Target, a bacterial DUF7508 domain-containing protein: MIDGRGWSDAADAAALPGHMGVYELADAAGRVLYIGCAGGRSRFGLRGEVCDALGRIDGASRFRVEVTTAYLTRHRELLMRHQAAHGGLPAANGPVPGLGRLSPG

Starting minibinder: SEEEREEYFQNQATNLELIRDNPPESEAERREQRAAARFLYSTARRLFPRHPGFRRFRRLYERIRRAL

Backbone model:
């Protein structure tokens, strides 16, 4: 689903809905830099998560999303698919990706 | 802001409706949806107990909980 979609420009991220789902961020060449998710804990869902990640990850200028209530399963699937295709996780996922979001703090 | 607060409640409600409208296709998805619905309800009860839409939200959660 998500992997068949075209990329949206980072400038359009503020128009995203606040739904649950998964997302991918890419650079201008379409190289995937980060794969994340937005669950019920996300105050503003995909919009909040994507906007935050675009501001945090150097080189990220494009995004795409998939609205889904199975966001944990889909997130794992996207990570595994990327690892199978490229021999590793996206660069920004390499360092403890998402730990701060999943940790109670 | 009041606009951000209202958006937050509407996001909770919409996400709960997504769970209602997307029946799980496996036991793993069922468990995931059950946990998500519980978290959405817990959040809404804590932050929006007096919101005009909360009564409807609670009734929807109870139906989902029984079905999942």
């Amino acid at each position: 689903m998500i992997d068949g979609r075209g990329w949206s420009d980072a400038a359009d991220a503020a128009a995203l809905p606040g739904h649950m789902g998964v997302y991918e961020l890419a650079d201008a060449a379409g190289r995937v830099l980060y794969i994340g998710c937005a669950g019920g804990r996300s105050r503003f869902g995909l919009r909040g998560e994507v906007c935050d990640a675009l501001g945090r990850i150097d080189g990220a200028s494009r995004f795409r999303v998939e609205v889904t209530t199975a966001y944990l399963t889909r997130h794992r699937e996207l990570l595994m698919r990327h690892q199978a295709a490229h021999g590793g996780l996206p660069a920004a996922n390499g360092p403890v990706p998402g730990l701060g979001r999943l940790s109670p703090g | 802001s009041e606009e951000e607060r209202e958006e937050y409640f509407q996001n909770q409600a919409t996400n709960l409706e997504l769970i209602r409208d997307n029946p799980p296709e496996s036991e793993a998805e069922r468990r995931e949806q059950r946990a998500a619905a519980r978290f959405l309800y817990s959040t809404a009860r804590r932050l929006f107990p007096r919101h005009p839409g909360f009564r409807r939200f609670r009734r929807l959660y109870e139906r989902i909980r029984r079905a999942l």

All structures and binding outcomes here were predicted by computation, not measured.

## Mutant 1: Y8L

With Y8L, in the binder's first helix, the modelled interface improved. The starting design could not be placed reliably on the target, whereas L8 settled against target R43 and F44. A compact aliphatic side chain probably fitted there more easily than a bulky ring. This became the working design.

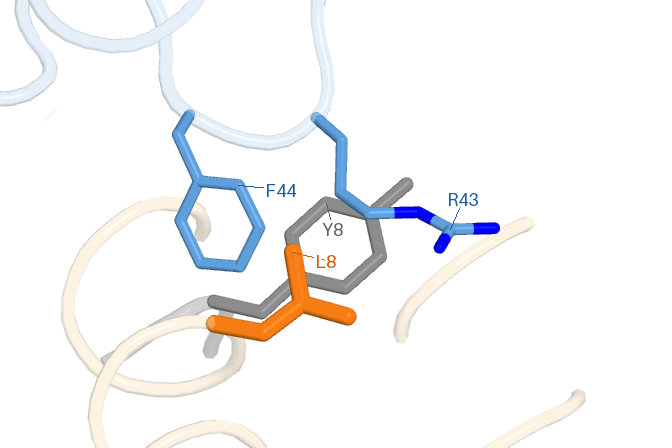
Y8L beside target R43 and F44, with the old side chain in gray, the new one in orange and target residues in blue. In every panel, a dashed line is a polar contact in that particular model; the text counts only contacts that most of the models share.

## Mutant 2: L18Q

L18Q, further along the first helix, ranked lower than the working design. Leucine had rested against target H19, and with polar glutamine the binder's position became uncertain, suggesting that a nonpolar contact helped here. L18 was kept.

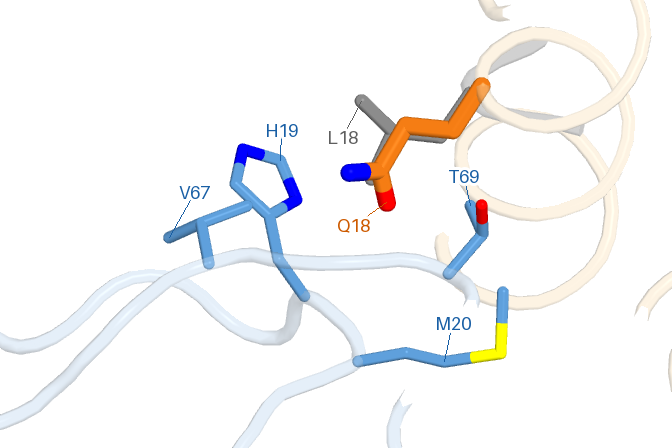
L18Q with target H19, M20, V67 and T69.

## Mutant 3: E7R

The first-helix charge reversal E7R was inferior by the score and was discarded. Glutamate had lain against target F44 and formed a salt bridge with target R47. The mutant had no dependable placement, plausibly because that favorable charge pairing was gone.

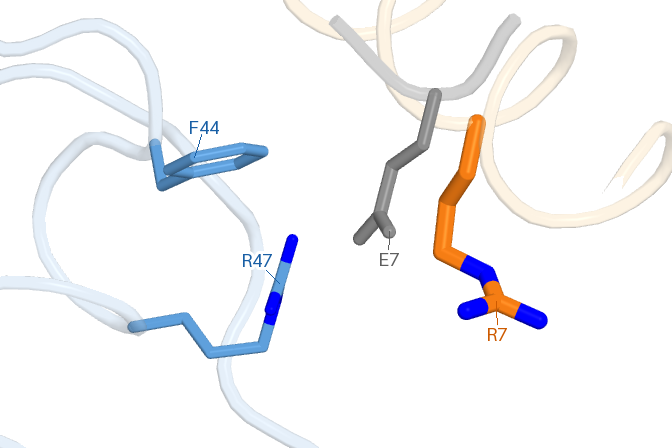
E7R near target F44 and R47.

## Mutant 4: F39M

F39M, in the second helix, was predicted to bind more tightly and was carried forward. Methionine touched target G40 and R41, as phenylalanine had. Elsewhere, binder I19 gained contact with target T69, and binder A36 and L40 with target M20, while binder L8 lost target F44. The slimmer, more flexible side chain may have let the helices seat better.

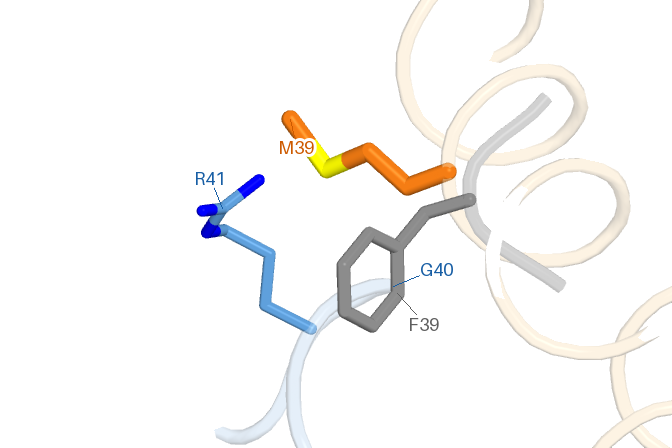
F39M alongside target G40 and R41.

## Mutant 5: L18Q

When L18Q was tried on the new working design, the modelled interface deteriorated sharply. Glutamine still met target H19, and binder L8 regained target F44, but binder A36 and L40 lost target M20. Merely reaching H19 was apparently not enough, and leucine stayed.

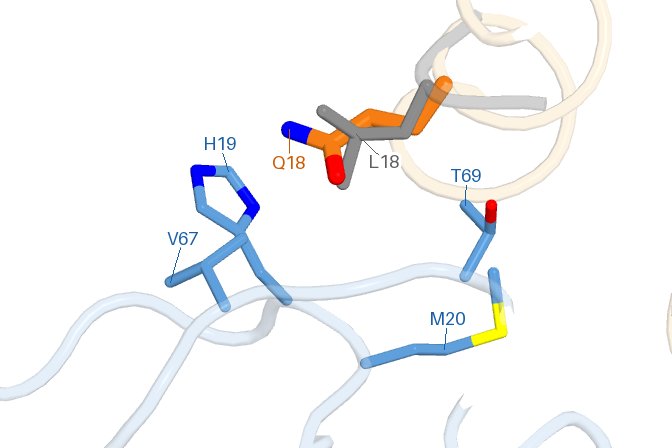
L18Q shown with target H19, M20, V67 and T69.

## Mutant 6: L8W

L8W ranked far lower and was dropped. Leucine had leaned on target R43, while tryptophan left the binder without a trustworthy placement. Together with the original tyrosine, this suggested that large aromatic rings fitted poorly at this position.

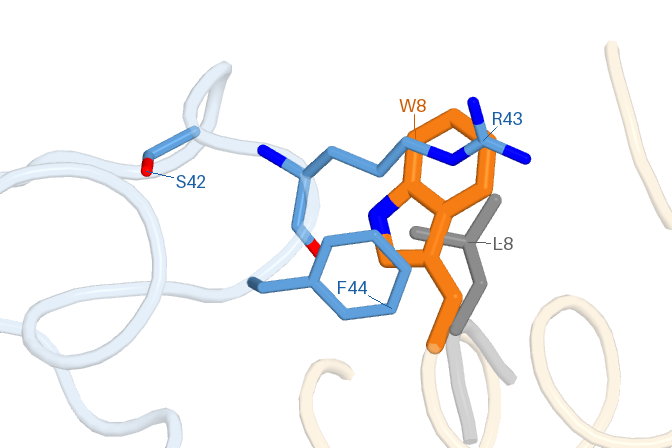
L8W next to target S42, R43 and F44.

## Mutant 7: E7L

E7L was predicted to bind more weakly. Leucine kept neither the salt bridge to target R47 nor the contact with target F44, and binder L40 lost target M20. Since a neutral replacement also cost something, the acidic group itself appeared useful. E7 remained.

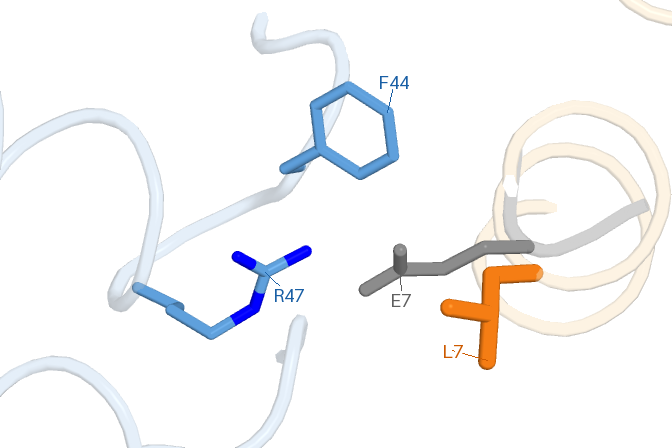
E7L with target F44 and R47.

## Mutant 8: E7R and L18Q

The combination of E7R and L18Q was inferior by the score and was not adopted. Binder R7 only grazed target F44 and lacked the salt bridge. Binder Q18 traded target H19 for M20 and T69, hydrogen bonding to the M20 backbone, and binder L8 regained target F44. However, binder N15 lost its own bond to that backbone and its contact with target H19, and binder I19 lost target T69. Glutamine seemed to take over its neighbors' contacts, though the cost could not be divided between the mutations.

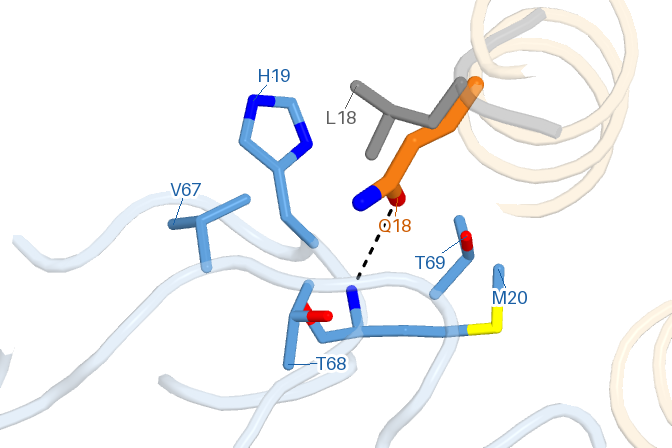
L18Q among target H19, M20, V67, T68 and T69.

## Mutant 9: E29A

With E29A, early in the second helix, the modelled interface deteriorated. Glutamate had lain against target A70, whereas alanine made no lasting contact, presumably being too short. Binder A36 and L40 also lost target M20. The working design kept E29.

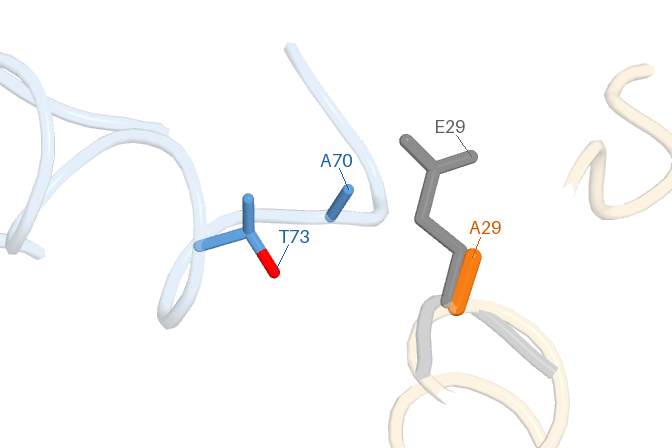
E29A near target A70 and T73.

## Mutant 10: N11V

N11V, in the first helix, ranked far higher and became the working design. Asparagine had hydrogen bonded to the backbone of target R43. Valine instead nestled against target G18 and F44, and binder L8 regained F44 as well. A snug fit beside the aromatic ring was apparently worth more than the hydrogen bond.

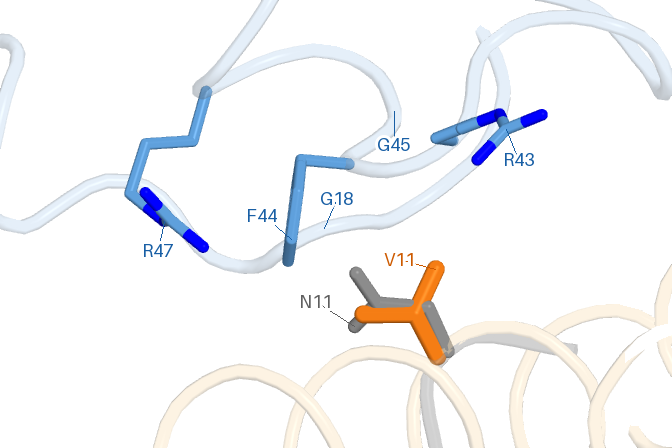
N11V with target G18, R43, F44, G45 and R47.

## Mutant 11: L18Q

On this background, L18Q was predicted to bind more weakly. Glutamine gave up leucine's contact with target H19 and only brushed target T69, which binder Q33 no longer lay against. The amide had behaved differently from one background to another without ever matching leucine, which was retained.

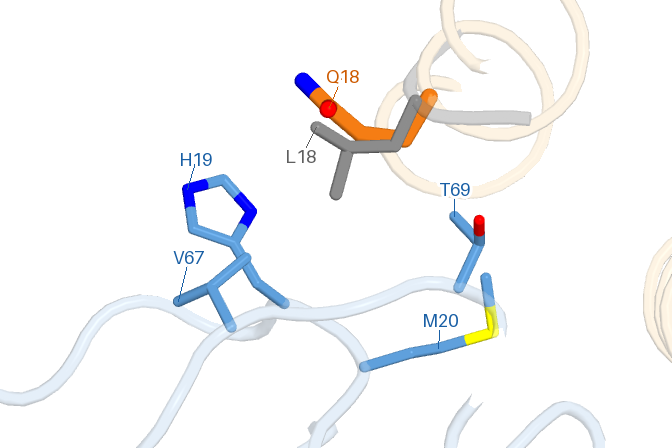
L18Q beside target H19, M20, V67 and T69.

## Mutant 12: E4K and Q33S

E4K in the first helix and Q33S in the second were together superior by the score, and both were carried forward. Binder residue 4 made only glancing contact with target F44, before and after. Binder Q33 had rested against target T69 and hydrogen bonded to it, while serine scarcely reached it. These contacts did not explain the gain, and neither mutation was tested alone.

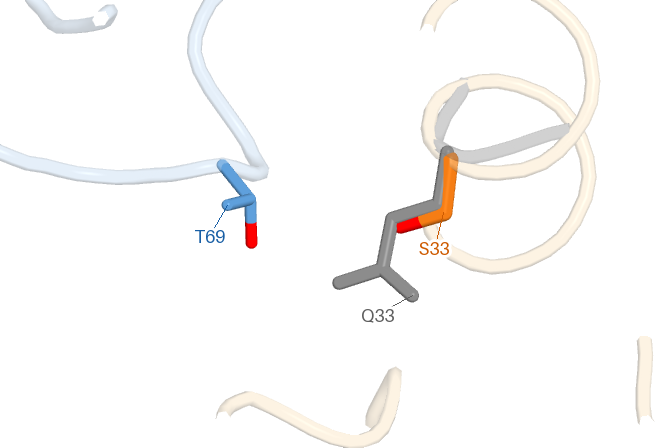
Q33S next to target T69.

## Mutant 13: E32I

E32I, in the second helix, ranked about level with the working design. Glutamate had touched target A70 and L72 and hydrogen bonded to the backbone of Y71, L72 and T73, as well as to the T73 side chain. Isoleucine replaced this network with nonpolar contacts to target Y71 and L72, while binder L18 gained target V67. The new packing may have offset the lost bonds, but E32 stayed.

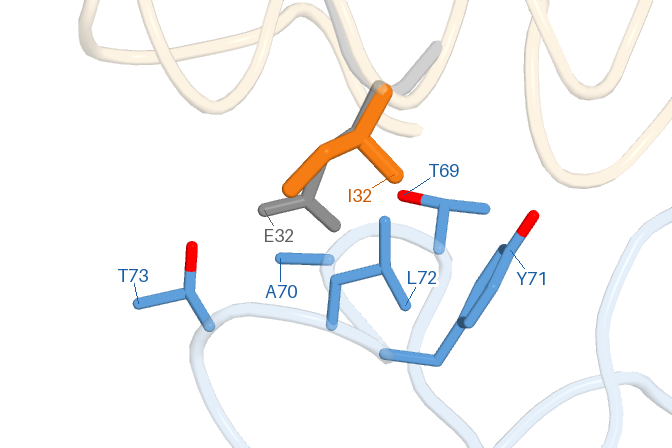
E32I alongside target T69, A70, Y71, L72 and T73.

## Mutant 14: V11T

V11T left the modelled interface about as good as before. Threonine kept valine's contact with target F44, though not with target G18. Both side chains are small and branched at the beta carbon, so shape probably mattered more than strict hydrophobicity. Valine was kept.

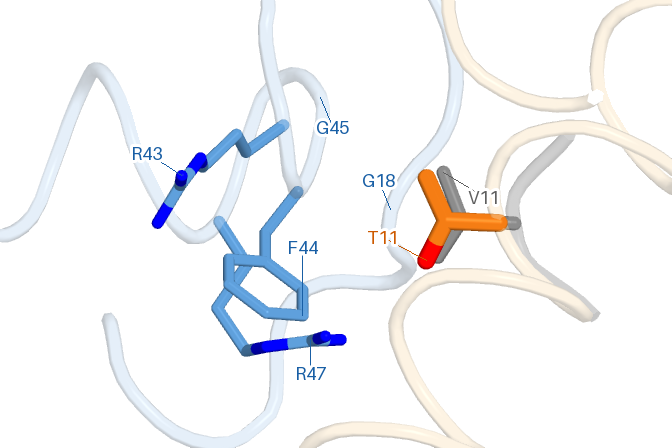
V11T with target G18, R43, F44, G45 and R47.

## Mutant 15: Q12L and A36V

With Q12L in the first helix and A36V in the second, predicted binding was far weaker, and both were dropped. Binder Q12 had only skimmed target G40 and R43, while binder A36 had sat against target Y71. The mutant could not be placed reliably. Valine may have crowded a tight spot, but either mutation could have been responsible.

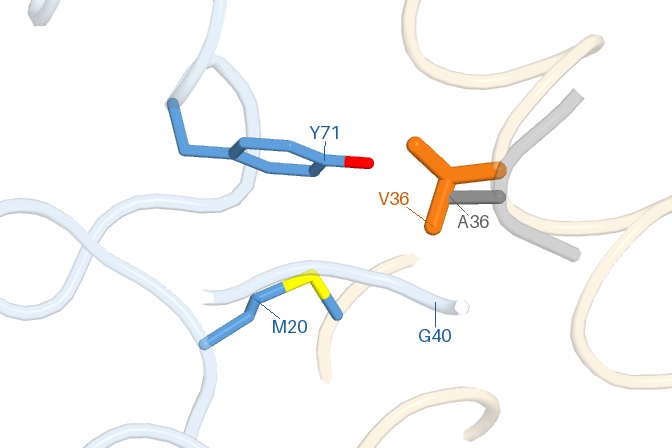
A36V near target M20, G40 and Y71.

## Mutant 16: K4I and E32Y

K4I with E32Y was far inferior by the score, and neither was kept. Binder K4 had been marginal to target F44, and binder E32 had bonded to the target's Y71 to T73 stretch. The mutant's placement was uncertain. Because isoleucine had been tolerated at position 32, lost hydrogen bonds alone seemed an unlikely cause. Tyrosine's bulk, K4I or both may have been to blame.

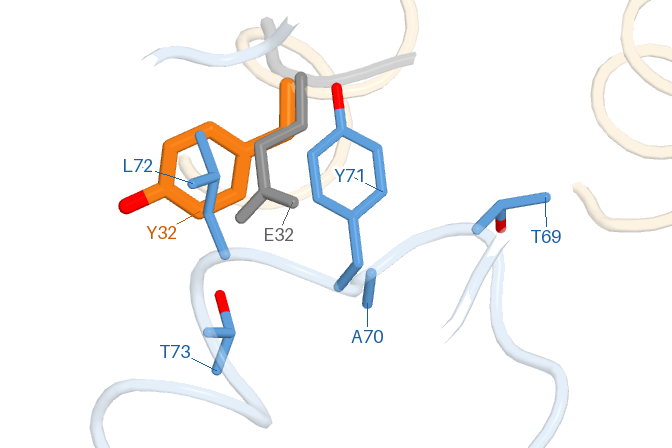
E32Y with target T69, A70, Y71, L72 and T73.

## Mutant 17: M39D

Predicted binding was essentially unchanged by M39D. Aspartate preserved methionine's contacts with target G40 and R41 and added a salt bridge to R41. The cost of drawing charged groups out of water may have cancelled that attraction. M39 remained in the working design.

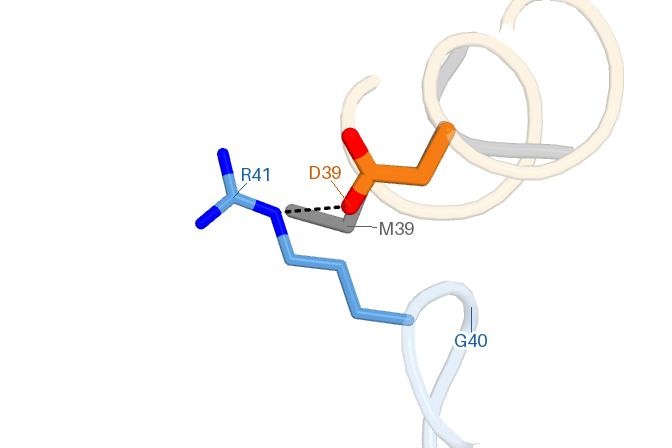
M39D beside target G40 and R41.

## Mutant 18: L40K

L40K, in the second helix, ranked much the same as the working design and was not adopted. Like leucine, lysine lay against target G40, and it added hydrogen bonds to the backbone of target G40 and S42. Binder K4 also came closer to target F44. Either side chain could apparently supply the nonpolar contact, and the extra bonds brought no evident benefit.

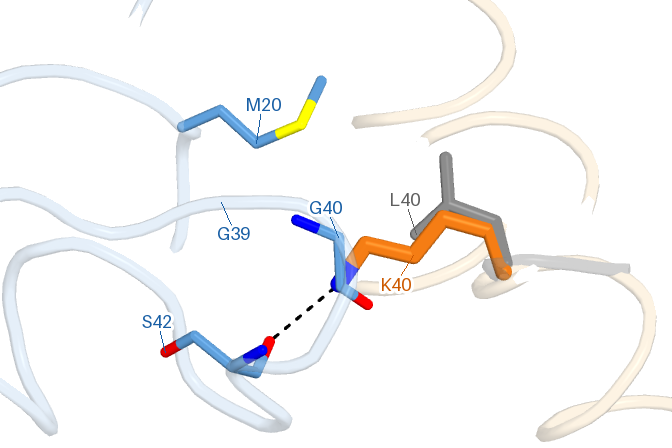
L40K with target M20, G39, G40 and S42.

## The final design

The best design was mutant 12, carrying E4K, Y8L, N11V, Q33S and F39M. It ranked far higher than the start, and its interface was predicted with confidence.

Final sequence: SEEKREELFQVQATNLELIRDNPPESEAERRESRAAARMLYSTARRLFPRHPGFRRFRRLYERIRRAL

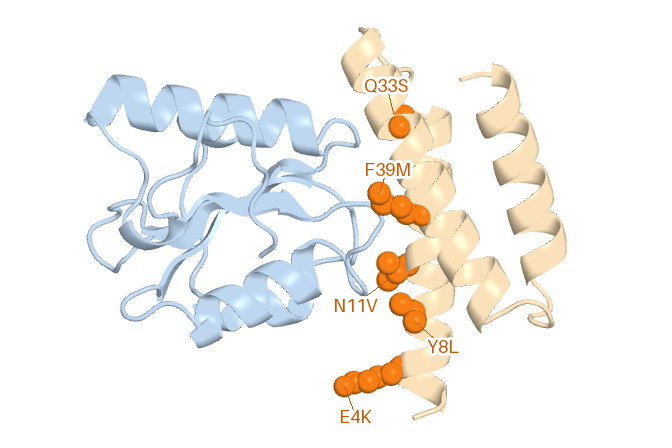
The whole final complex, with the target in pale blue, the binder in pale orange and side chains that differ from the start as orange spheres.

## What this target wants

On the binder's first helix, the predictions favored glutamate at position 7 to pair with target R47, leucine at 8 against target R43 and F44, and a small branched residue, valine or threonine, at 11 beside F44. Leucine was preferred at 18, against target H19. Binder N15 bonded to the backbone of target G18 and M20, and binder I19 touched target M20 and T69, though neither was varied.

On the second helix, the predictions favored glutamate over alanine at 29, reaching target A70. Position 32 accepted glutamate or isoleucine beside target Y71 and L72, and alanine at 36 sat against Y71. Near target G40, methionine or aspartate served at binder position 39, and leucine or lysine at 40.

The predictions argued against large aromatics at 8, phenylalanine at 39, asparagine at 11, glutamine at 18 and loss of the acid at 7. Valine at 36 and tyrosine at 32 were suspect, but were tested only alongside other mutations. Overall, the predictions favored side chains that fitted closely without excess bulk, and an added hydrogen bond or salt bridge did not guarantee a better design.